The target was the Ribonuclease P protein component from a Lentisphaerota bacterium.

Target sequence: MTGTGAHVPDPQACATTASSPPVRCCLPRSVRLTSRQYREVFDAGRSVAGRYMVIWSKPAEGTAHRVGVVTSKRSLHTAVERNRARRLMREAFRLNHHTLRDGVDLILIARSRIVDAGGRAVADDFLAICRRVGLCRKEPGPC

Starting minibinder sequence: QEDIIELLKFLFEKYGDDPAAFFSAVLQYLKDEKNRDGSEEIKRLYKSFMEMFMKMMSNSSGDFEFDLDDDDDE

Backbone model:
């Protein structure tokens, strides 16, 4: 009976936060692209290839970020590899989208070399590409 | 002439067996050429490549797997 009270988080960790799980941290309106939006990004956007992925980007109205991830059976032969690649790319976006300008549609396309990459490397690659395209704010966001 | 062939060879060497990177580079090249030159031949080539690419991607058994929101295909 004493064990529960000792580490019960205090709500008064308001200084630290009632922060729920990381899911709510820095998750503004980001949504998945629809089929039509994929086509629009390919048609009106531009691409830059990094070490582990290609990013197609297009400015969009509003403030939201819309994102799609793409894998290829020719590049990644197993469903496990493709699922991992999608997860790595979504996480790279989730952790770094606060550094991006408002209103952008992105398509992240896995390159075959991504099978050899860890999450840090994929996230660094995402950010490096975004800097090259000019999608980042000058100062990184706080998240 | 051979300028296009040399570009395609360069893209193959750069991206090798990476179809996603290669297709993206080809699509980007055709789009830039369409916008720069505007010839009807380049426009048709671009449209044909884009339609083929999107058609292959719309099928669930295509070579590429899009992470779509299940709103609707249009």
């Amino acid at each position: 009976m004493t064990g529960t009270g000792a580490h019960v988080p205090d709500p008064q960790a308001c200084a630290t936060t009632a922060s729920s799980p990381p899911v709510r941290c820095c998750l503004p309106r980001s949504v998945r692209l629809t089929s039509r939006q994929y086509r629009e990004v390919f048609d009106a956007g531009r691409s830059v290839a990094g070490r582990y992925m290609v990013i197609w980007s297009k400015p969009a109205e509003g403030t939201a970020h819309r994102v799609g991830v793409v894998t290829s059976k020719r590049s990644l032969h197993t469903a496990v590899e493709r699922n991992r690649a999608r997860r790595l790319m979504r996480e790279a976006f989730r952790l770094n989208h606060h550094t991006l300008r408002d209103g952008v549609d992105l398509i992240l396309i896995a390159r075959s070399r991504i099978v050899d990459a860890g999450g840090r490397a994929v996230a660094d690659d995402f950010l490096a590409i975004c800097r090259r395209v000019g999608l980042c704010r000058k100062e990184p966001g706080p998240c | 002439q051979e300028d296009i062939i040399e570009l395609l060879k360069f893209l193959f060497e750069k991206y090798g067996d990476d179809p996603a990177a290669f297709f993206s580079a080809v699509l980007q090249y055709l789009k830039d050429e369409k916008n720069r030159d505007g010839s009807e031949e380049i426009k048709r080539l671009y449209k044909s490549f884009m339609e083929m690419f999107m058609k292959m991607m719309s099928n669930s058994s295509g070579d590429f797997e899009f992470d779509l929101d299940d709103d609707d295909d249009e």

All structures and changes in binding described here were computed, and none was measured.

## Variant 1

Binding with Ala21 to Ile and Asp69 to Asn was predicted to improve. In the binder's second helix, Ile21 lay against target Arg111 as alanine had, perhaps offering more nonpolar surface. In the tail, Asn69 lost the backbone hydrogen bond to target Leu33 and only grazed target Arg32. The contacts did not clearly explain the gain, but both replacements were carried forward.

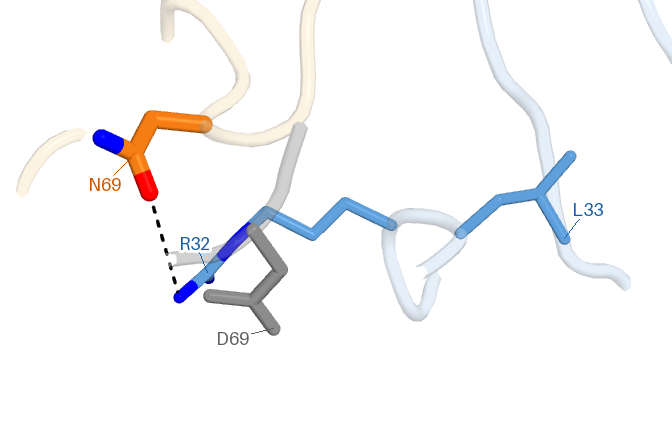
Asp69 to Asn near target Arg32 and Leu33, with the old side chain in gray, the new one in orange and target residues in blue. The close-ups each come from a single predicted structure, whose polar contacts are dashed; the description keeps to bonds found in a majority of the models.

## Variant 2

Modelled together, Phe12 to Asn, Lys31 to Glu, Phe53 to Tyr and Glu65 to Met looked like a large step backward. No reliable pose emerged, so the new contacts were unknown. In the parent, Lys31 had hydrogen-bonded to the target backbone at Phe42 and Gly45, Phe53 had rested on target Phe42, and Glu65 had formed a salt bridge with target Arg82. Phe12 had no lasting target contact, although a polar residue there might have disturbed the fold.

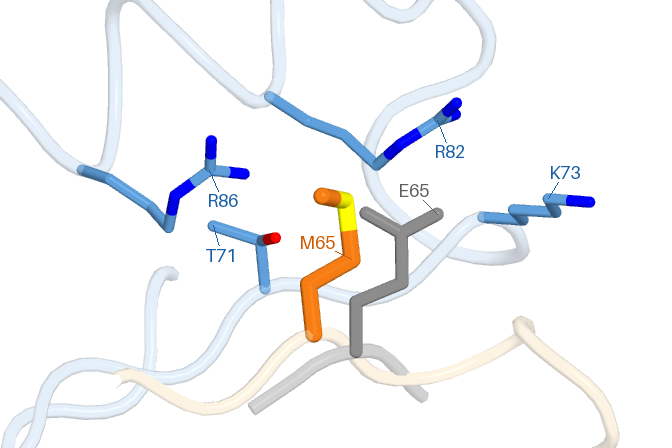
Glu65 to Met, with target Thr71, Lys73, Arg82 and Arg86.

## Variant 3

Ser61 to Glu was expected to leave binding about as it was. Both residues at this loop position merely brushed target Lys73, and the added charge formed no salt bridge. The parent was retained.

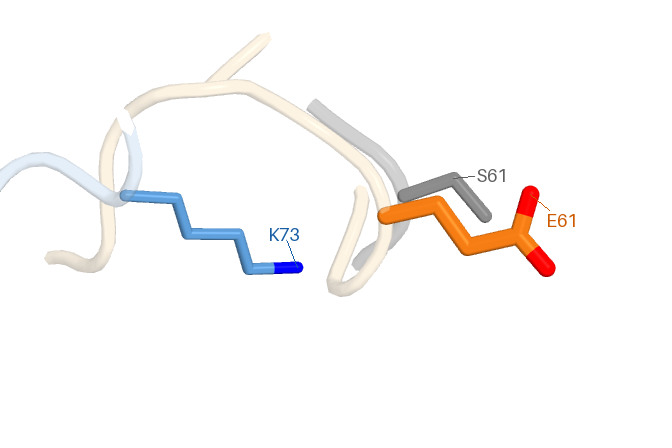
Ser61 to Glu beside target Lys73.

## Variant 4

Predicted affinity after Lys31 to His and Tyr46 to Arg was reduced. Histidine, shorter and mostly uncharged, made none of the backbone hydrogen bonds that lysine had made near the end of a target helix. In the binder's third helix, Arg46 bonded to the backbone of target Asp43, whereas tyrosine had reached its side chain. Binder Leu27 also left target Phe42, and the pair was rejected.

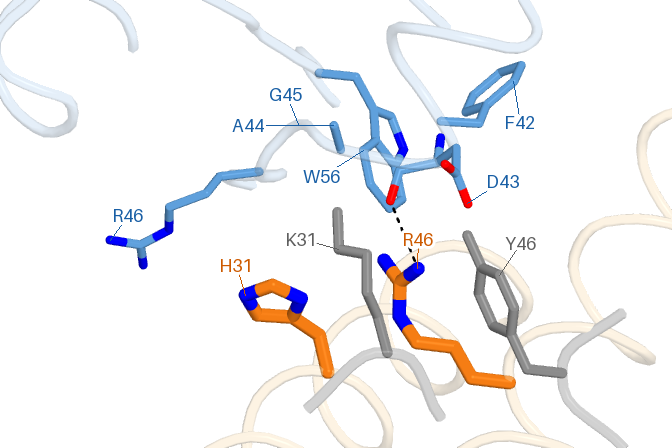
Lys31 to His and Tyr46 to Arg, with target Phe42, Asp43 and Gly45.

## Variant 5

The interface with Gln28 to Ala, Ser60 to Met, Glu65 to Gly and Asp72 to Ile was computed to be worse than that of the parent. Ala28 could not supply glutamine's hydrogen bond to the backbone of target Ser47. Gly65, in the binder's strand, lost both the backbone pairing with target Thr71 and the salt bridge to target Arg82. Met60 gained contact with target Ser72 and Ile72 skimmed target Ser35, apparently too little to compensate. None was kept.

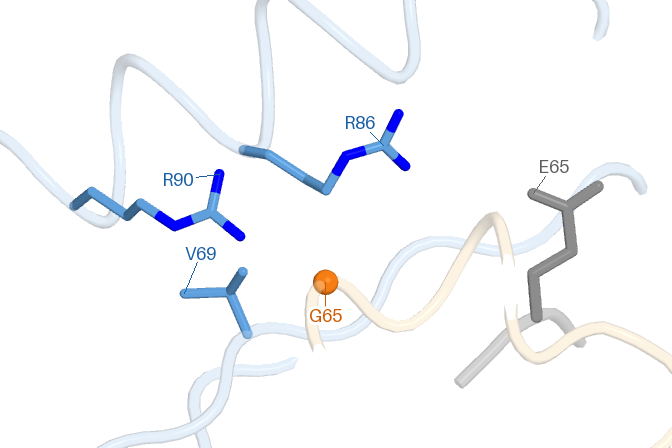
Glu65 to Gly, with the old binder laid onto the new pose near target Val69, Arg86 and Arg90.

## Variant 6

Taken together, Ala20 to Phe, Ser24 to Arg, Asp67 to Arg and Asp70 to His appeared to disfavor binding strongly in the model. The pose shifted. Arg67 lost aspartate's backbone bonds to target Tyr38 and Val69 and lay near target Arg94, where like charges would repel. Phe20 exchanged target Arg111 for Ser72, Arg24 spread over target residues 47 to 49, and His70 made no lasting contact. The set was discarded.

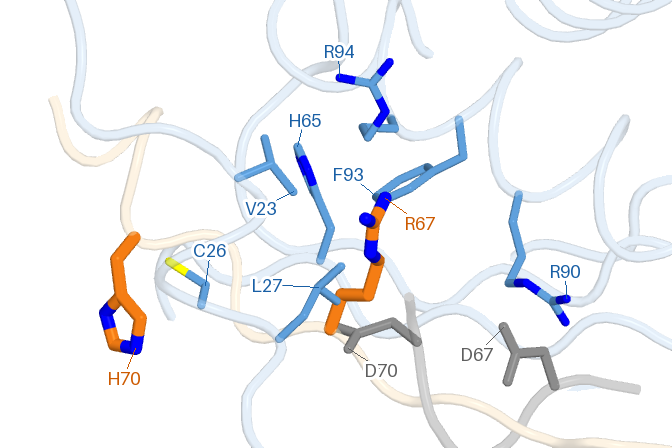
Asp67 to Arg and Asp70 to His, with the old binder laid onto the new pose near target Arg90, Phe93 and Arg94.

## Variant 7

Binding with Asp18 to Lys and Ile21 to Thr was predicted to worsen. Asp18, just ahead of the second helix, had formed a salt bridge with target Arg111, whereas lysine made no persistent contact. Thr21 still touched that arginine, so the charge reversal was the likelier cause, although it was not tested alone. The parent stood.

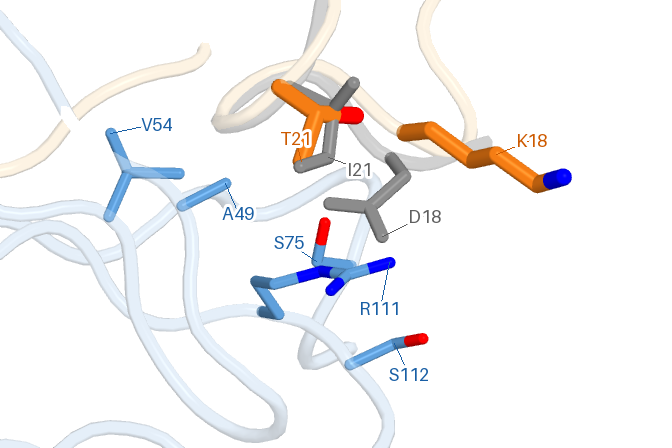
Asp18 to Lys and Ile21 to Thr, with target Val54, Arg111 and Ser112.

## Variant 8

Examined computationally, Phe66 to Trp looked like an improvement. Phenylalanine at this strand position had packed against target Tyr38 and Val70, and the larger indole kept Tyr38 while trading Val70 for Ser35. Binder Gly62, Leu68 and Asn69 also gained contacts, suggesting that the strand and its flanking loops had settled more closely onto the target. This variant became the parent.

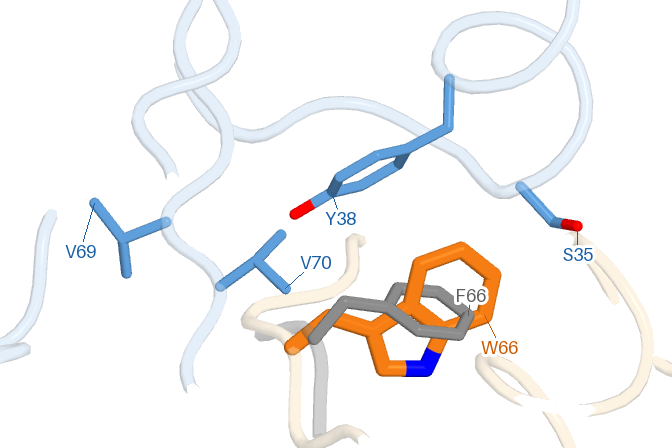
Phe66 to Trp, with target Ser35, Tyr38 and Val70.

## Variant 9

Asp18 to Glu, Pro19 to Gln, Ala20 to Trp and Glu65 to Tyr were together expected to weaken binding greatly. Glu18 preserved the salt bridge to target Arg111, but Gln19 lost most of proline's packing on target Ser72 and Arg74, and Trp20 kept target Ile109 while losing Arg111. Tyr65 still paired with the backbone of target Thr71, yet lacked the charge to bridge target Arg82 and Arg86. Several losses could have contributed, and the variant was set aside.

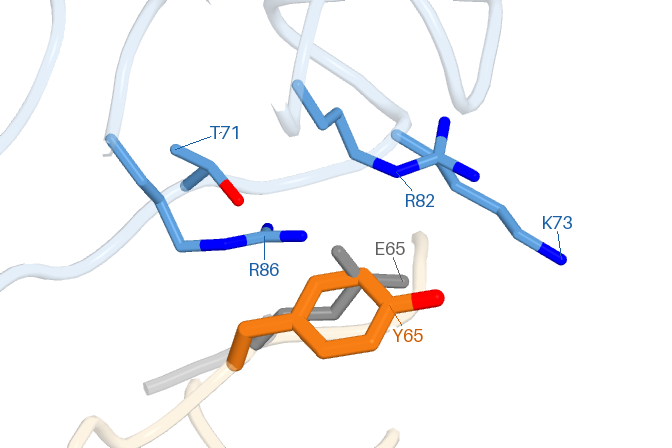
Glu65 to Tyr, with target Thr71, Arg82 and Arg86.

## Variant 10

After Tyr46 to Arg, Asp63 to Pro and Asp67 to Glu, predicted affinity fell. Pro63 kept the backbone bond to target Lys73, and Glu67 reproduced the contacts of aspartate. Arg46 gained a salt bridge with target Asp43, but binder Lys31 lost its contacts with target Phe42 and Asp43. The two positive side chains may have competed for one site. The parent was unchanged.

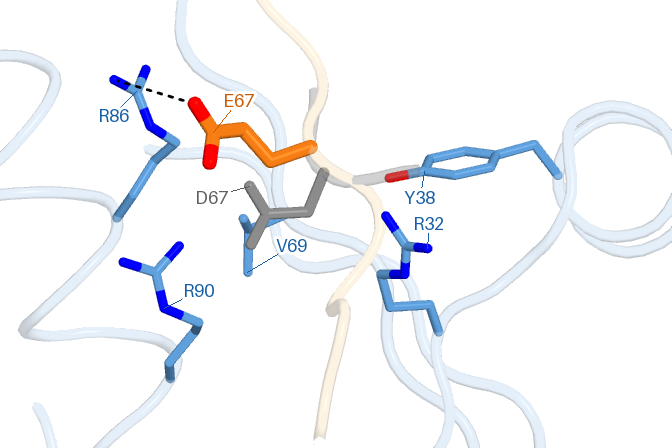
Asp67 to Glu, with target Tyr38, Val69, Arg86 and Arg90.

## Variant 11

With Leu8 to Ile, Glu51 to Asp and Met57 to Leu, the modelled interface was better than that of the parent. Position 8, in the first helix, had no sustained target contact with either residue. In the third helix, Asp51 maintained the salt bridge to target Arg39, while Leu57 touched only target Phe42, where methionine had also reached Tyr38 and Val70. These contacts did not account for the gain. All three replacements were adopted.

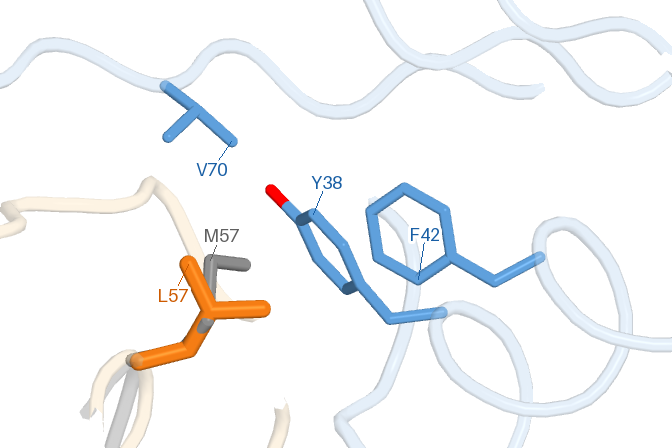
Met57 to Leu, with target Tyr38, Phe42 and Val70.

## Variant 12

As a pair, Met50 to Ala and Asp67 to Glu appeared roughly neutral for predicted binding. Alanine gave up methionine's packing on target Phe42 and Asp43 and scarcely reached target Arg39. The longer Glu67 bridged target Arg86 as well as Arg90. The loss and gain may have cancelled, or both may have been small, and the parent was kept.

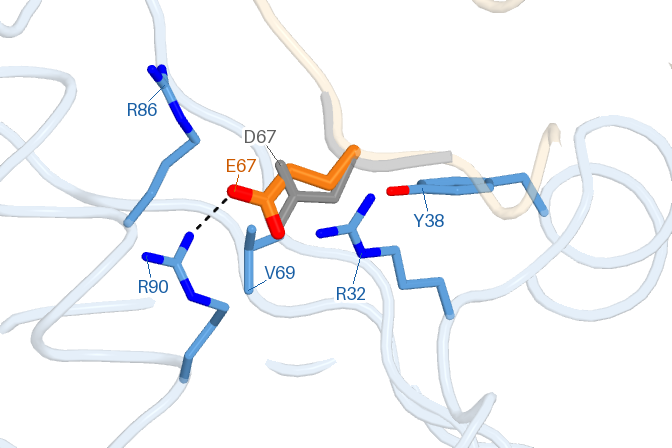
Asp67 to Glu among target Tyr38, Val69, Arg86 and Arg90.

## Variant 13

Binding with Phe23 to Gln and Gly62 to Trp was predicted to deteriorate. Trp62 lay on target Val70, but glycine's backbone bond to target Lys73 disappeared and the pose moved, as though the loop could not accommodate the bulk. Neither residue at position 23 held a target contact, though glutamine might have weakened the binder's own packing. Neither replacement was retained.

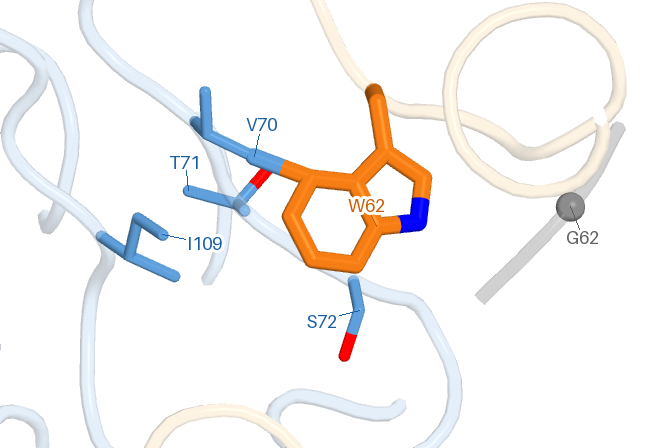
Gly62 to Trp, with the old binder laid onto the new pose near target Val70, Thr71 and Ser72.

## Variant 14

Tested in silico, Ala20 to Ile looked like a large setback. Alanine, near the start of the second helix, had fitted against target Val54, Ile109 and Arg111. Isoleucine kept the first two but lost the arginine, and binder Pro19, Gly62 and Trp66 each lost a contact. This single replacement suggested a space too tight for a larger side chain, consistent with variants 6 and 9. Alanine was retained.

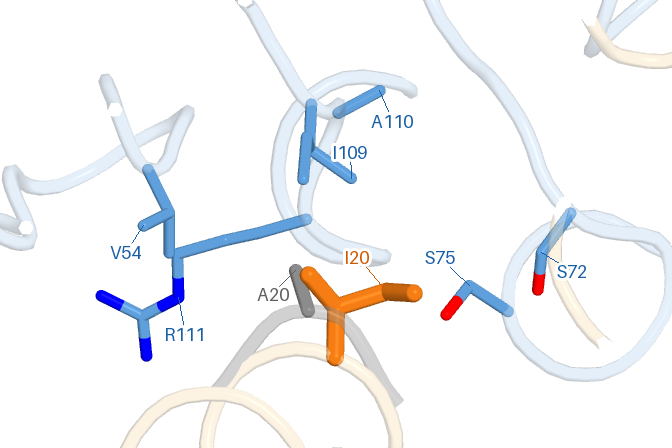
Ala20 to Ile, with target Val54, Ile109 and Arg111.

## Variant 15

The combination of Gln28 to Glu, Phe64 to Tyr, Glu65 to Lys and Asp72 to Glu was expected to weaken binding. Glu28 added contacts with target Arg46, Ser47 and Trp56, and position 72 remained disengaged. In the strand, however, Tyr64 lost phenylalanine's packing on target Val70 and Ser72, and Lys65 lost its hold on target Thr71, Arg82 and Arg86. Repulsion from those arginines may have displaced this segment. The variant was rejected.

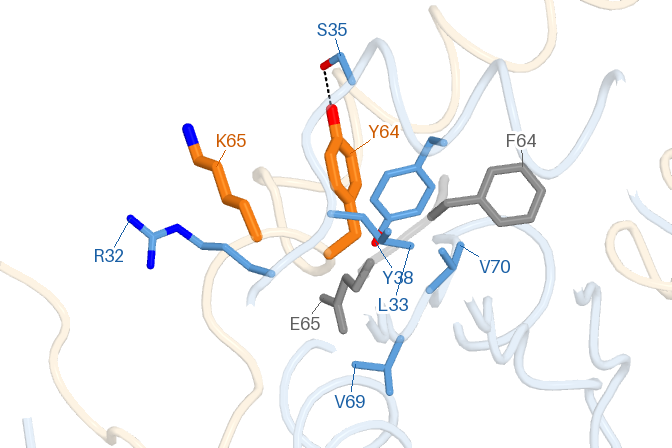
Phe64 to Tyr and Glu65 to Lys, with the old binder laid onto the new pose near target Tyr38, Val69 and Val70.

## Variant 16

Predicted affinity after Met50 to Ala, Ser58 to Lys, Asp67 to Glu and Leu68 to Val was improved. Ala50 again shed packing, and Glu67 again bridged target Arg86 and Arg90. Lys58, in the third helix, only just reached target Ser35, while Val68 kept target Thr34 and Tyr38 but lost leucine's contacts with target Arg32 and Ser35. Because Ala50 and Glu67 had been neutral together on this parent, the gain presumably required Lys58, Val68 or both, though their contacts did not show why. All four were carried forward.

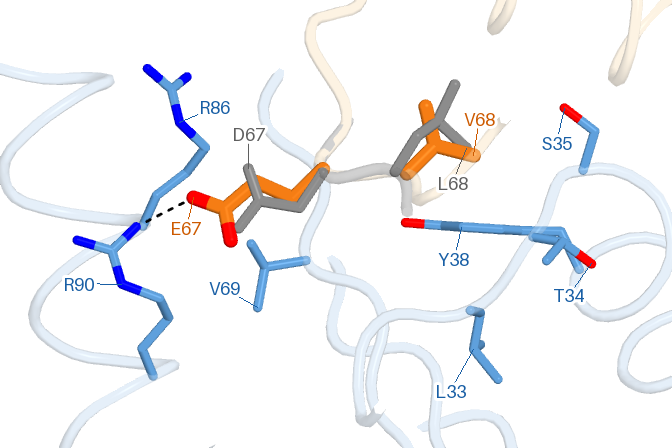
Asp67 to Glu and Leu68 to Val, with target Thr34, Tyr38, Arg86 and Arg90.

## Variant 17

The interface with Asp17 to Asn, Glu65 to Asp, Glu67 to Gly and Asn69 to Leu was computed to be far worse than that of the parent. Asp65 kept the charge but none of glutamate's contacts, and Gly67 retained only the backbone bond to target Tyr38. Both positions thus lost their salt bridges. The pose shifted, with Leu69 leaving target Arg32 and Leu33 for Ser30, Arg90 and Phe93, while position 17 stayed peripheral. The replacements were discarded.

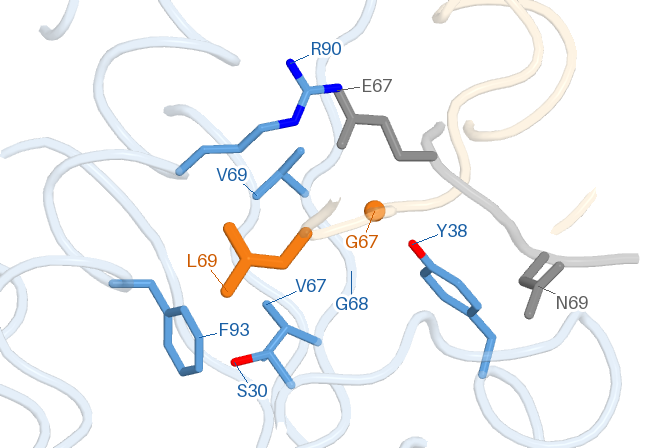
Glu67 to Gly and Asn69 to Leu, with target Ser30, Tyr38, Arg90 and Phe93.

## The final design and the preferences of the target

Variant 16 was the best design, with a confidently modelled interface and far better predicted binding than the starting sequence.

Final sequence: QEDIIELIKFLFEKYGDDPAIFFSAVLQYLKDEKNRDGSEEIKRLYKSFADMFMKMLKNSSGDFEWEVNDDDDE

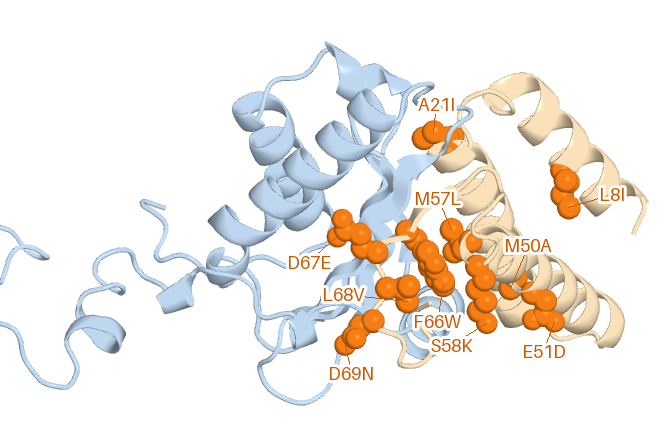
The final complex, with the target in pale blue, the binder in pale orange and side chains that differ from the start as orange spheres.

The predictions favored a binder strand paired with the target backbone at Val69 and Thr71, with acidic side chains at positions 65 and 67 facing target Arg82, Arg86 and Arg90. Every variant that replaced Glu65 fared worse, although each carried other changes, while position 67 accepted aspartate or glutamate. Between them, tryptophan was preferred to phenylalanine at position 66, against target Ser35 and Tyr38.

Elsewhere, the favored designs had an acid at position 18 for target Arg111, a small Ala20 against target Val54 and Ile109, and hydrogen bonds from Ser24 and Gln28 to target Trp56 and Ser47. Nonpolar Leu27, Phe53, Met54 and Leu57 covered target Phe42, with Lys31 and Tyr46 bonding beside it and an acid at position 51 meeting target Arg39. The predictions argued most directly against enlarging Ala20. On the weaker evidence of combined replacements, they also disfavored positive charge at positions 18, 46, 65 and 67, bulk at position 62 and loss of Lys31.